User: The target is a DUF86 domain-containing protein from Pseudomonadota, and the binder is a nanobody.
Target sequence: MNESRLSDYLEHIYQAAVDAGNFVDGLDKHDFLADKRTQQAVIMSFVIIGEAAAKVMDSNAEFVEQHPEVPWRNMRGMRNRIAHGYFDIDLNVVWQTVQRNIPDLVRQIGLLRGI
Starting binder sequence: EVQLVESGGGLVQPGGSLRLSCAASGRTSGIQLMAWFRQAPGQEREFVAGIGDFMGEELYADSVRGRFTNSRDNSKNTLYLQMNSLRAEDTAVYYCAAFRRGFYDDEIRAEQFDYWGQGTLVTVSS

Structure prediction before any mutation:
Amino acid sequence: MNESRLSDYLEHIYQAAVDAGNFVDGLDKHDFLADKRTQQAVIMSFVIIGEAAAKVMDSNAEFVEQHPEVPWRNMRGMRNRIAHGYFDIDLNVVWQTVQRNIPDLVRQIGLLRGI
Amino acid sequence: EVQLVESGGGLVQPGGSLRLSCAASGRTSGIQLMAWFRQAPGQEREFVAGIGDFMGEELYADSVRGRFTNSRDNSKNTLYLQMNSLRAEDTAVYYCAAFRRGFYDDEIRAEQFDYWGQGTLVTVSS
Repeated sequence: MNESRLSDYLEHIYQAAVDAGNFVDGLDKHDFLADKRTQQAVIMSFVIIGEAAAKVMDSNAEFVEQHPEVPWRNMRGMRNRIAHGYFDIDLNVVWQTVQRNIPDLVRQIGLLRGI
Repeated sequence: EVQLVESGGGLVQPGGSLRLSCAASGRTSGIQLMAWFRQAPGQEREFVAGIGDFMGEELYADSVRGRFTNSRDNSKNTLYLQMNSLRAEDTAVYYCAAFRRGFYDDEIRAEQFDYWGQGTLVTVSS
């Protein structure tokens, strides 16, 4: 039962991370900053990632402790910052996150899928 | 594989300000938290401030909250610590530290950090 829900949460993180990368594929920063639709799609992907990570942290603490290489707290913090300041989201930071952090996350969660 | 180099320490009067910098180089991908610690003579290292990866969660020790502000320039892989309203008890060697692999919780401890700089001395004296 818990393994089934854990698997769902990991899949949600994985797919949202893959989606975020796909949404910006082929864009440079200038393109991204001018594209409100893509910005909103990426931000929603980040919310999904953070919510799913929070669920894993809340209900699967042992799994979180077994996989300290995954930035669980940073993912949850990402959702919290978006929810707290959606009027004031820094798109430069969103761009940096999708370029620097999301590729590593896809790799890390991909290794954990099917547990 | 990650080098951390602090700068900006010095002598300052009580109430004064200093800005510390920590330049990170090498394999910086995967760092989950960059932080400042300090160590006064005869004391253990204590957490001062930190900033997380992703969208940059900011963490502060209660003793510096409201006086110190940390920030990060991701394009330069540099962590800054703006120290205002300095007091004699802020006198310490300030260390930059980085945490690559590990779950960090609400309590930030020095033994969790993989990489350390050499330290920069801050002296607050009249």

Expert: Structures and binding effects here all come from a prediction model; none was measured in a laboratory. Numbering runs sequentially along each chain.

User: I only have budget for variants that improve binding. Does p.Gly56Thr with p.Glu57Gln and p.Arg101Met qualify?

Expert: It doesn't; predicted binding falls sharply, and the baseline stays. In CDR2, Gly56 only grazes target Arg81, while Glu57 forms a salt bridge with target Arg73. In CDR3, Arg101 lies against target Glu69. The variant gives no reliable pose. Gln and Met both discard a charge that faced an opposite one, a plausible but unseparated cause.

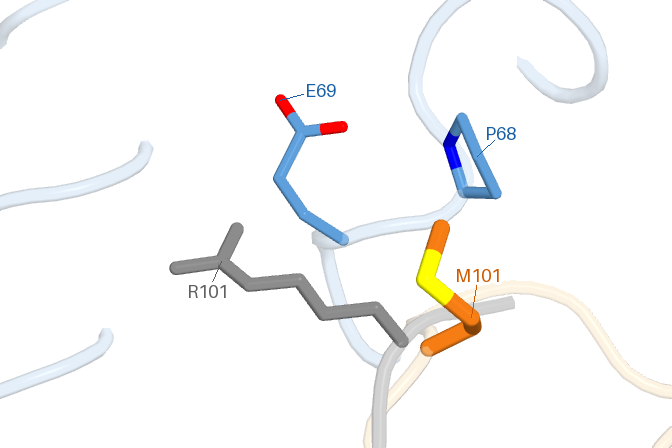
Binder p.Arg101Met, old side chain gray and new one orange, laid onto the earlier pose beside target Pro68 and Glu69 in blue. Each close-up shows one of several predicted models, with close polar atoms joined by dashes; the text follows the consensus of the predictions, so the two can differ.

User: What happens to binding if we go with p.Asp53Tyr and p.Phe54Trp, also in CDR2?

Expert: It is predicted to get much weaker, so neither mutation is kept. Asp53 hydrogen-bonds to target Asn101. Phe54 is buried among target Pro71, Asn74, Met75, Met78, Thr97, Asn101 and Leu105. No trustworthy placement replaces these contacts. Two larger aromatics may simply be too bulky here, though the pair can't be untangled.

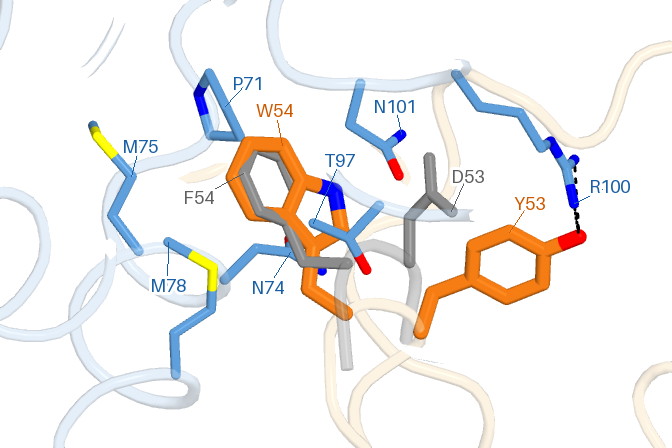
Binder p.Phe54Trp and p.Asp53Tyr near target Pro71, Asn74, Met78, Thr97 and Asn101.

User: Does p.Gly52Asn plus p.Phe54Asn weaken the interaction between the binder and the target?

Expert: Yes, the model expects a large loss, and the baseline is unchanged. Gly52 touches target Asn74 only lightly, whereas Phe54 fills the pocket just described. The model can't settle on a pose for the variant. Polar Asn is probably a poor substitute for Phe beside Met75 and Met78, but Gly52 changes too.

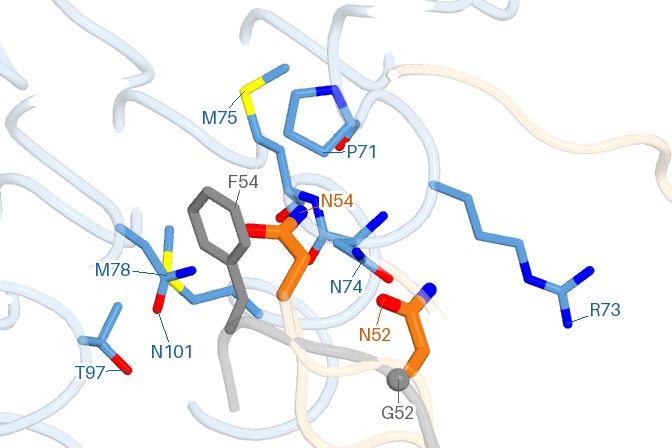
Binder p.Phe54Asn and p.Gly52Asn, laid onto the earlier pose, near target Pro71, Asn74, Met75, Met78 and Asn101.

User: Could I trouble you to assess whether p.Ser29Asp, p.Asp53Asn and p.Asp106Met together turn this into a better or a worse binder?

Expert: A much worse binder, by prediction, so the baseline holds. Ser29, in CDR1, has no steady contact. Asp53 hydrogen-bonds to target Asn101, and Asp106, in CDR3, forms a salt bridge with target Arg73. The variant's interface is left unresolved. Met can't offer Arg73 a negative charge, which may contribute; the three effects aren't separated.

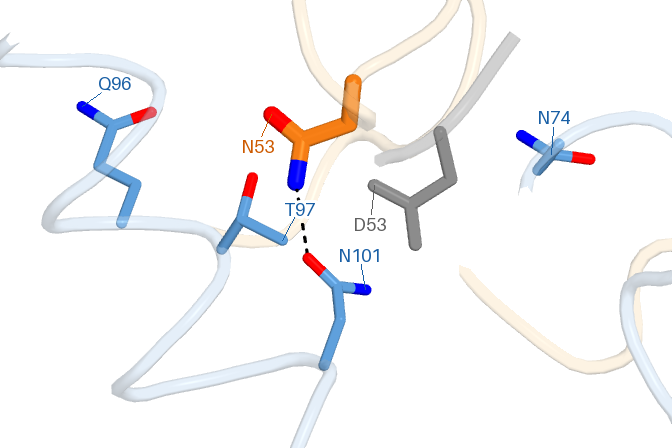
Binder p.Asp53Asn near target Asn74, Gln96, Thr97 and Asn101.

User: I only have budget for variants that improve binding. Does p.Gly102Ser with p.Tyr104Ser, both in CDR3, qualify?

Expert: It doesn't; predicted binding is about flat, and the baseline stays. Residue 102 keeps its backbone-to-backbone hydrogen bond with target Pro68, and Ser adds packing on target Trp72. Tyr104 gives up its packing on Arg73 and hydrogen bond to Asn74; Ser104 merely brushes Glu65. Binder Arg101 also leaves Glu69, while Asp106 gains a salt bridge with Arg76. These gains and losses may roughly cancel.

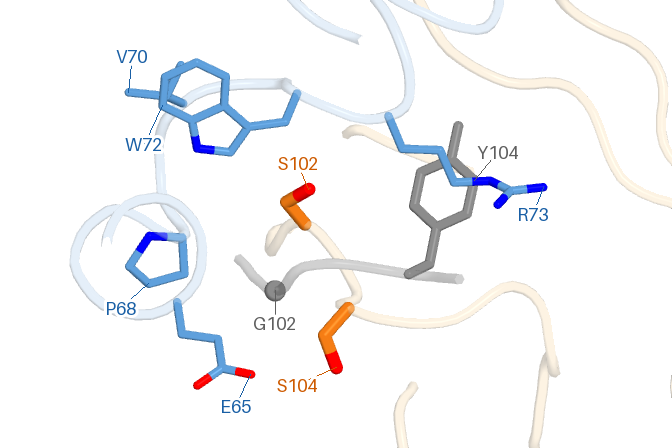
Binder p.Tyr104Ser and p.Gly102Ser, with the old binder laid onto the new pose, near target Glu65, Pro68, Trp72 and Arg73.

User: What happens to binding if we go with p.Gly52Ser and p.Gly56Glu?

Expert: A steep predicted drop; the baseline is kept. These CDR2 glycines make only faint contacts, Gly52 with target Asn74 and Gly56 with target Arg81. The variant yields no dependable pose. Contacts that slight don't explain so large a loss, and a new acid near Arg81 might even have been expected to help.

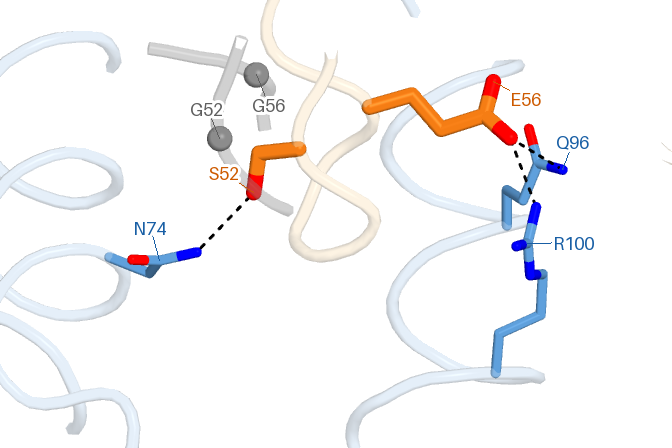
Binder p.Gly56Glu and p.Gly52Ser near target Asn74, Gln96 and Arg100.

User: Does the combination of p.Phe54Leu, p.Glu57Gln and p.Gly102Arg weaken the interaction between the binder and the target?

Expert: Yes, substantially, according to the model, and nothing carries forward. At stake are Phe54's broad packing, Glu57's salt bridge with target Arg73 and Gly102's backbone pairing with target Pro68. None can be traced in a credible pose afterwards. Leu stays greasy but lacks the aromatic ring, Gln lacks the charge, and Arg is far bulkier than Gly; any of these could matter.

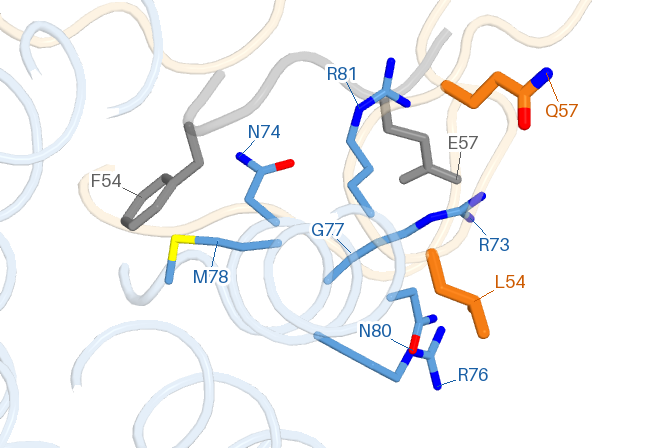
Binder p.Phe54Leu and p.Glu57Gln, laid onto the earlier pose, near target Arg73, Asn74, Gly77, Met78 and Asn80.

User: Could I trouble you to assess whether p.Gly56Ser and p.Gly102Val turn this into a better or a worse binder?

Expert: A far worse binder is predicted, leaving the baseline in place. Gly56 hardly meets target Arg81, but Gly102 pairs backbone to backbone with target Pro68. The model loses confidence in the arrangement. Val's bulk may disturb that close backbone contact, although Gly56Ser can't be cleared of blame.

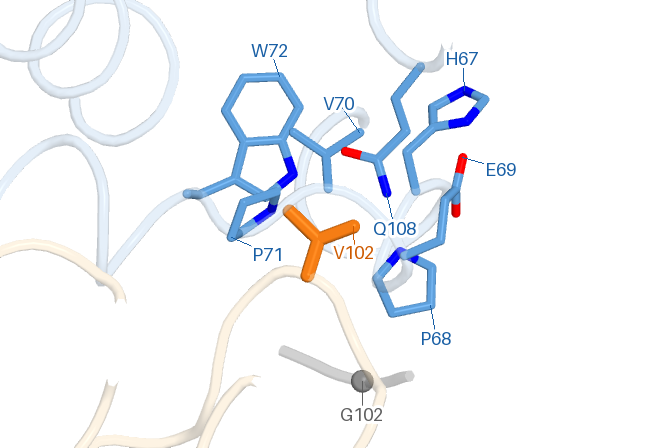
Binder p.Gly102Val, laid onto the earlier pose, near target Pro68, Glu69, Val70, Pro71 and Trp72.

User: I only have budget for variants that improve binding. Does p.Arg101Lys with p.Phe103Leu qualify?

Expert: It doesn't; binding is predicted to be roughly level, so the baseline remains. Lys101 now only skims target Glu69, where Arg packed. Leu103 touches Met57, Val64 and Arg73 lightly, where Phe packed on the first two. Phe54 also loses Leu105. Lys keeps the positive charge and Leu stays hydrophobic, which probably limits the damage.

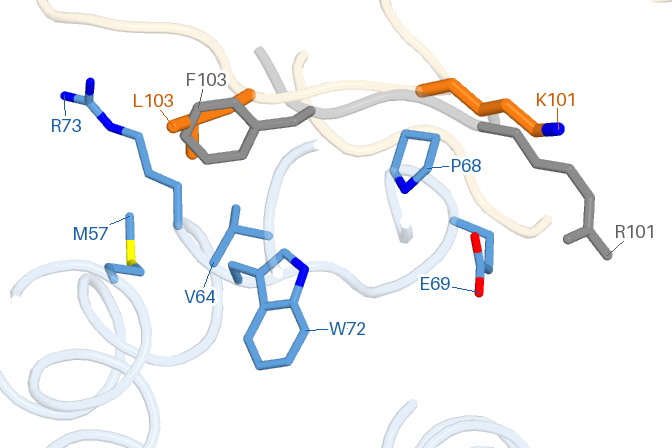
Binder p.Phe103Leu and p.Arg101Lys near target Met57, Val64, Glu69, Trp72 and Arg73.

User: What happens to binding if we go with p.Gly52Tyr, p.Tyr104Phe and p.Asp106Thr?

Expert: It becomes much weaker in the model, and the baseline stands. Gly52 scarcely meets target Asn74; Tyr104 packs on Arg73 and hydrogen-bonds to Asn74; Asp106 forms a salt bridge with Arg73. No convincing pose survives. Phe lacks Tyr's hydroxyl and Thr lacks Asp's charge, so lost polar contacts are a reasonable suspicion, not an isolated cause.

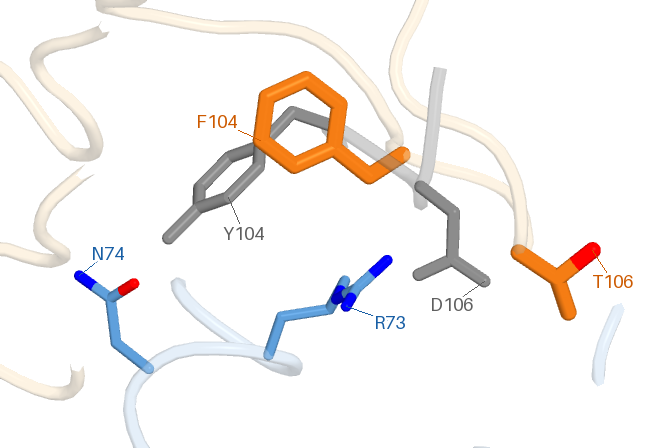
Binder p.Tyr104Phe and p.Asp106Thr near target Arg73 and Asn74.

User: Does p.Gln32Phe with p.Glu57Asn and p.Asp105Trp weaken the interaction between the binder and the target?

Expert: Yes, a large loss is predicted; the baseline is unaltered. In CDR1, Gln32's side chain hydrogen-bonds to the backbone of target Pro68 and packs on Pro71, while its own backbone bonds to Asn74. Glu57 has its salt bridge with Arg73, and Asp105 reaches Arg73 through its backbone. The new interface can't be placed. Phe cannot replace Gln's side-chain hydrogen bond, one possible factor among three.

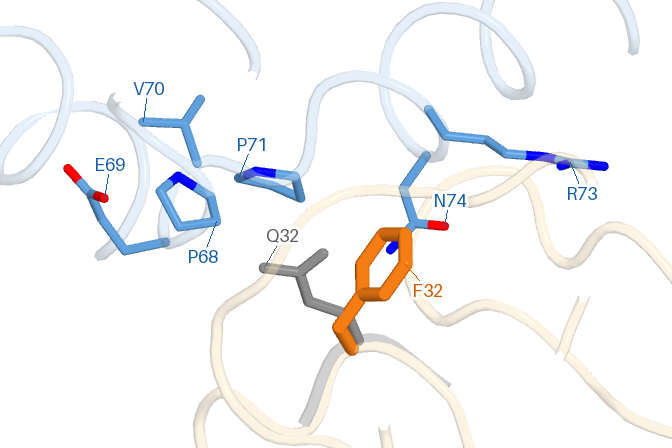
Binder p.Gln32Phe, laid onto the earlier pose, near target Pro68, Glu69, Pro71 and Asn74.

User: Could I trouble you to assess whether p.Phe54Ile, p.Glu57Asp and p.Tyr104His turn this into a better or a worse binder?

Expert: Much worse, the prediction says, so none is adopted. Phe54's pocket, Glu57's salt bridge with target Arg73 and Tyr104's contacts with Arg73 and Asn74 all give way to an uncertain pose. Ile is hydrophobic but not aromatic, and Asp is charged but shorter than Glu. Keeping the general character evidently doesn't rescue this combination.

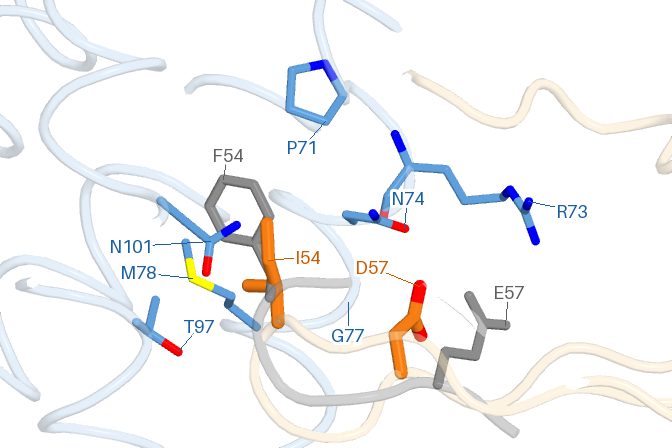
Binder p.Phe54Ile and p.Glu57Asp near target Pro71, Arg73, Asn74, Met78 and Asn101.

User: I only have budget for variants that improve binding. Does p.Asp53Thr with p.Tyr104Glu qualify?

Expert: It doesn't; predicted binding drops heavily and the baseline stays. Asp53's hydrogen bond to target Asn101 and Tyr104's contacts with Arg73 and Asn74 have no reliable successors. Glu might have been expected to suit positive Arg73, so simple charge matching doesn't explain the result.

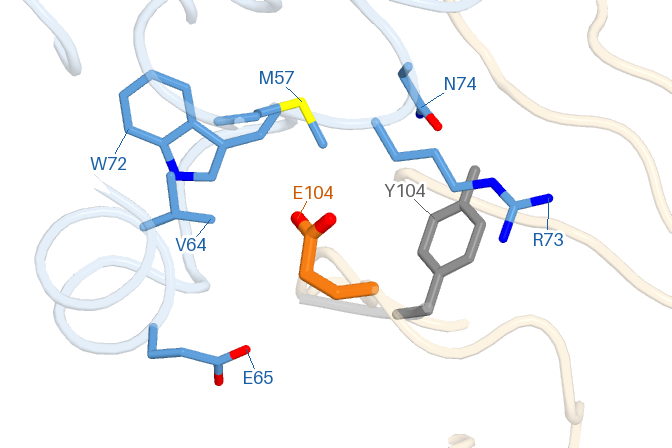
Binder p.Tyr104Glu near target Val64, Glu65, Trp72, Arg73 and Asn74.

User: What happens to binding if we go with p.Gln32Ser, p.Phe54Gly and p.Gly102Phe?

Expert: It weakens greatly in the prediction, so the baseline is retained. Here the binder settles differently: Ser32 moves to target Arg81, Gly54 has no steady contact, and Phe102 packs on Phe46, Met78, Arg81, Val93, Val94 and Thr97. Phe102 finds a greasy patch, but that apparently doesn't repay the lost contacts of Gln32, Phe54 and Gly102.

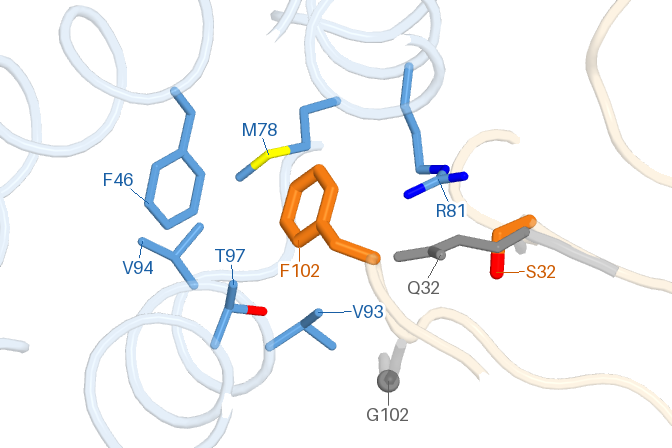
Binder p.Gly102Phe and p.Gln32Ser, with the old binder laid onto the new pose, near target Phe46, Met78, Arg81, Val93 and Thr97.

User: Does p.Met55Phe with p.Asp106Gly and p.Ile108Pro weaken the interaction between the binder and the target?

Expert: Yes, markedly, by prediction, and the baseline is kept. Met55, in CDR2, packs on target Phe46, Met78, Ile82 and Val93, and its backbone bonds to Arg81. Asp106 holds Arg73; Ile108, in CDR3, has no steady contact. The resulting pose is too uncertain to read. Gly removes Asp106's charge, a likely contributor, but Phe55 and Pro108 remain suspects too.

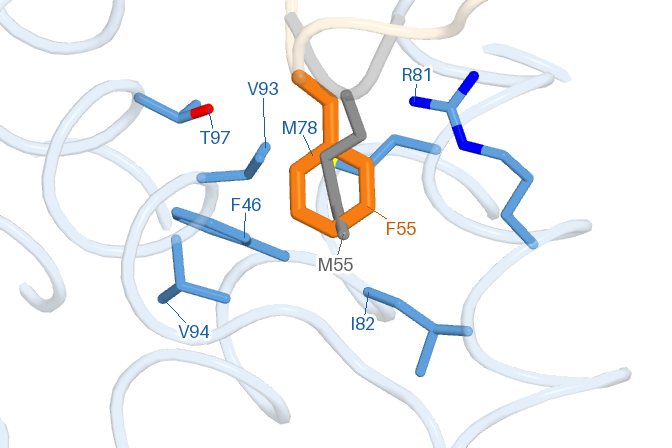
Binder p.Met55Phe near target Phe46, Met78, Arg81, Ile82 and Val93.

User: Could I trouble you to assess whether p.Phe99Glu and p.Phe103Tyr, both in CDR3, turn this into a better or a worse binder?

Expert: A better binder, the model predicts, and both mutations enter the new baseline. Residue 99 has no steady contact before or after. Tyr103 keeps target Val64 but trades Met57 for Glu65. Gly102 adds backbone pairing with Trp72 and Arg73, and Leu59 packs on Arg73. Glu57's salt bridge with Arg73 and Arg101's contact with Glu69 disappear. The added backbone bonds may outweigh those losses; credit can't be divided between the mutations.

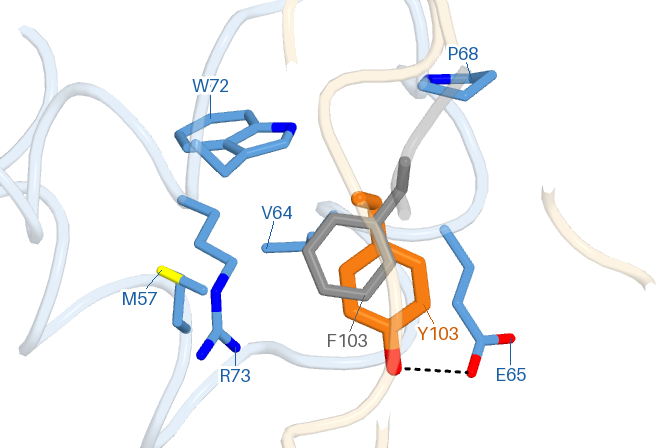
Binder p.Phe103Tyr near target Met57, Val64, Glu65, Trp72 and Arg73.

User: I only have budget for variants that improve binding. On this new baseline, does p.Met55Val with p.Gly102Ser and p.Tyr104Ser qualify?

Expert: It qualifies; predicted binding goes up, and all three mutations are carried forward. Val55 keeps target Phe46 and Met78, gains Thr97, and drops Arg81, Val93 and Val94. Ser102 retains the Pro68 backbone pairing, packs on Trp72, and uses its side chain to bond to the backbone of Trp72 and Arg73. Ser104 swaps Arg73 for Ala61 and Val64. Glu99 now forms a salt bridge with Arg73, and Gln32's side chain bonds to Pro68's backbone, though Leu59 and Tyr103 lose their packing. The new polar contacts plausibly help. The two Ser mutations were neutral on the starting design, but that doesn't prove Val55 is responsible here.

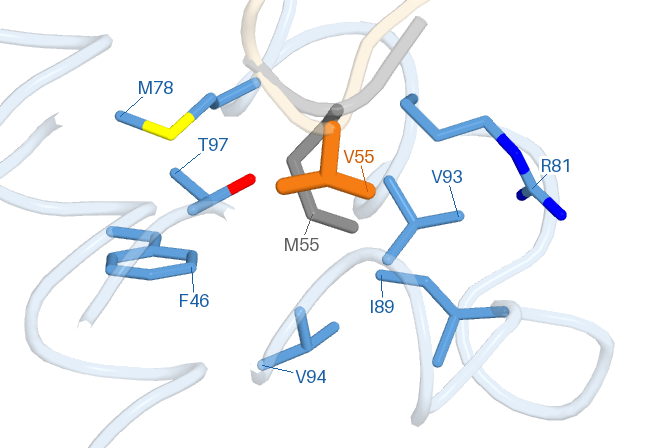
Binder p.Met55Val near target Phe46, Met78, Arg81, Val93 and Thr97.

User: Which design is best overall, and what does this target want from a binder?

Expert: The last variant is best, and is predicted to bind far better than the start. It carries p.Met55Val, p.Phe99Glu, p.Gly102Ser, p.Phe103Tyr and p.Tyr104Ser.
Final binder sequence: EVQLVESGGGLVQPGGSLRLSCAASGRTSGIQLMAWFRQAPGQEREFVAGIGDFVGEELYADSVRGRFTNSRDNSKNTLYLQMNSLRAEDTAVYYCAAERRSYSDDEIRAEQFDYWGQGTLVTVSS

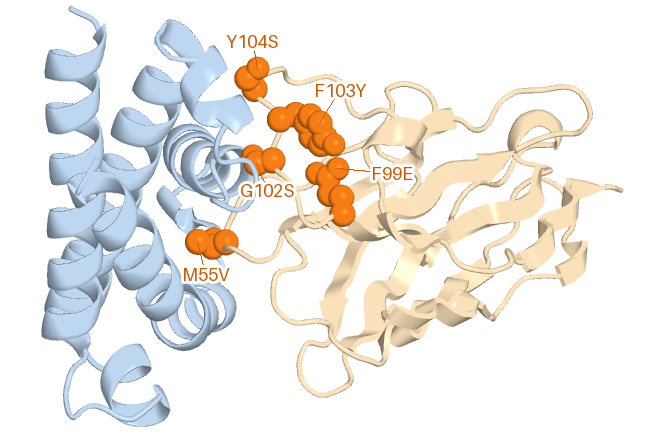
The whole final complex, target pale blue and binder pale orange, with the side chains that differ from the start as orange spheres.

The predictions favor these choices:

In CDR2, keep Phe54 in its pocket around target Pro71, Asn74, Met78, Thr97 and Asn101. Trp, Asn, Leu, Ile and Gly all appeared in much weaker variants, though always in company. Keep Asp53 for Asn101, and a modest hydrophobic residue such as Val at 55. Leave Gly52 and Gly56 alone, without assuming we know why.

In CDR1, keep Gln32, which reaches the backbone of Pro68 and Glu69.

In CDR3, residue 102 should be small: Gly and Ser are tolerated, while the variants with Arg, Val or Phe fared badly. Ser at 104 works with Ser102; Phe, His and Glu there came only in failing combinations. Position 103 accepts Phe, Leu or Tyr.

Offer acids to the target's arginines: Glu99 meets Arg73 and Asp106 meets Arg76 in the final model. Avoid neutral replacements at 106. Glu57 is best kept, but its salt bridge with Arg73 isn't indispensable, since binding was predicted to improve when it vanished; it ends up against Asn80.

Most mutations were tested together, so treat these as leads for single-mutation tests, not settled rules.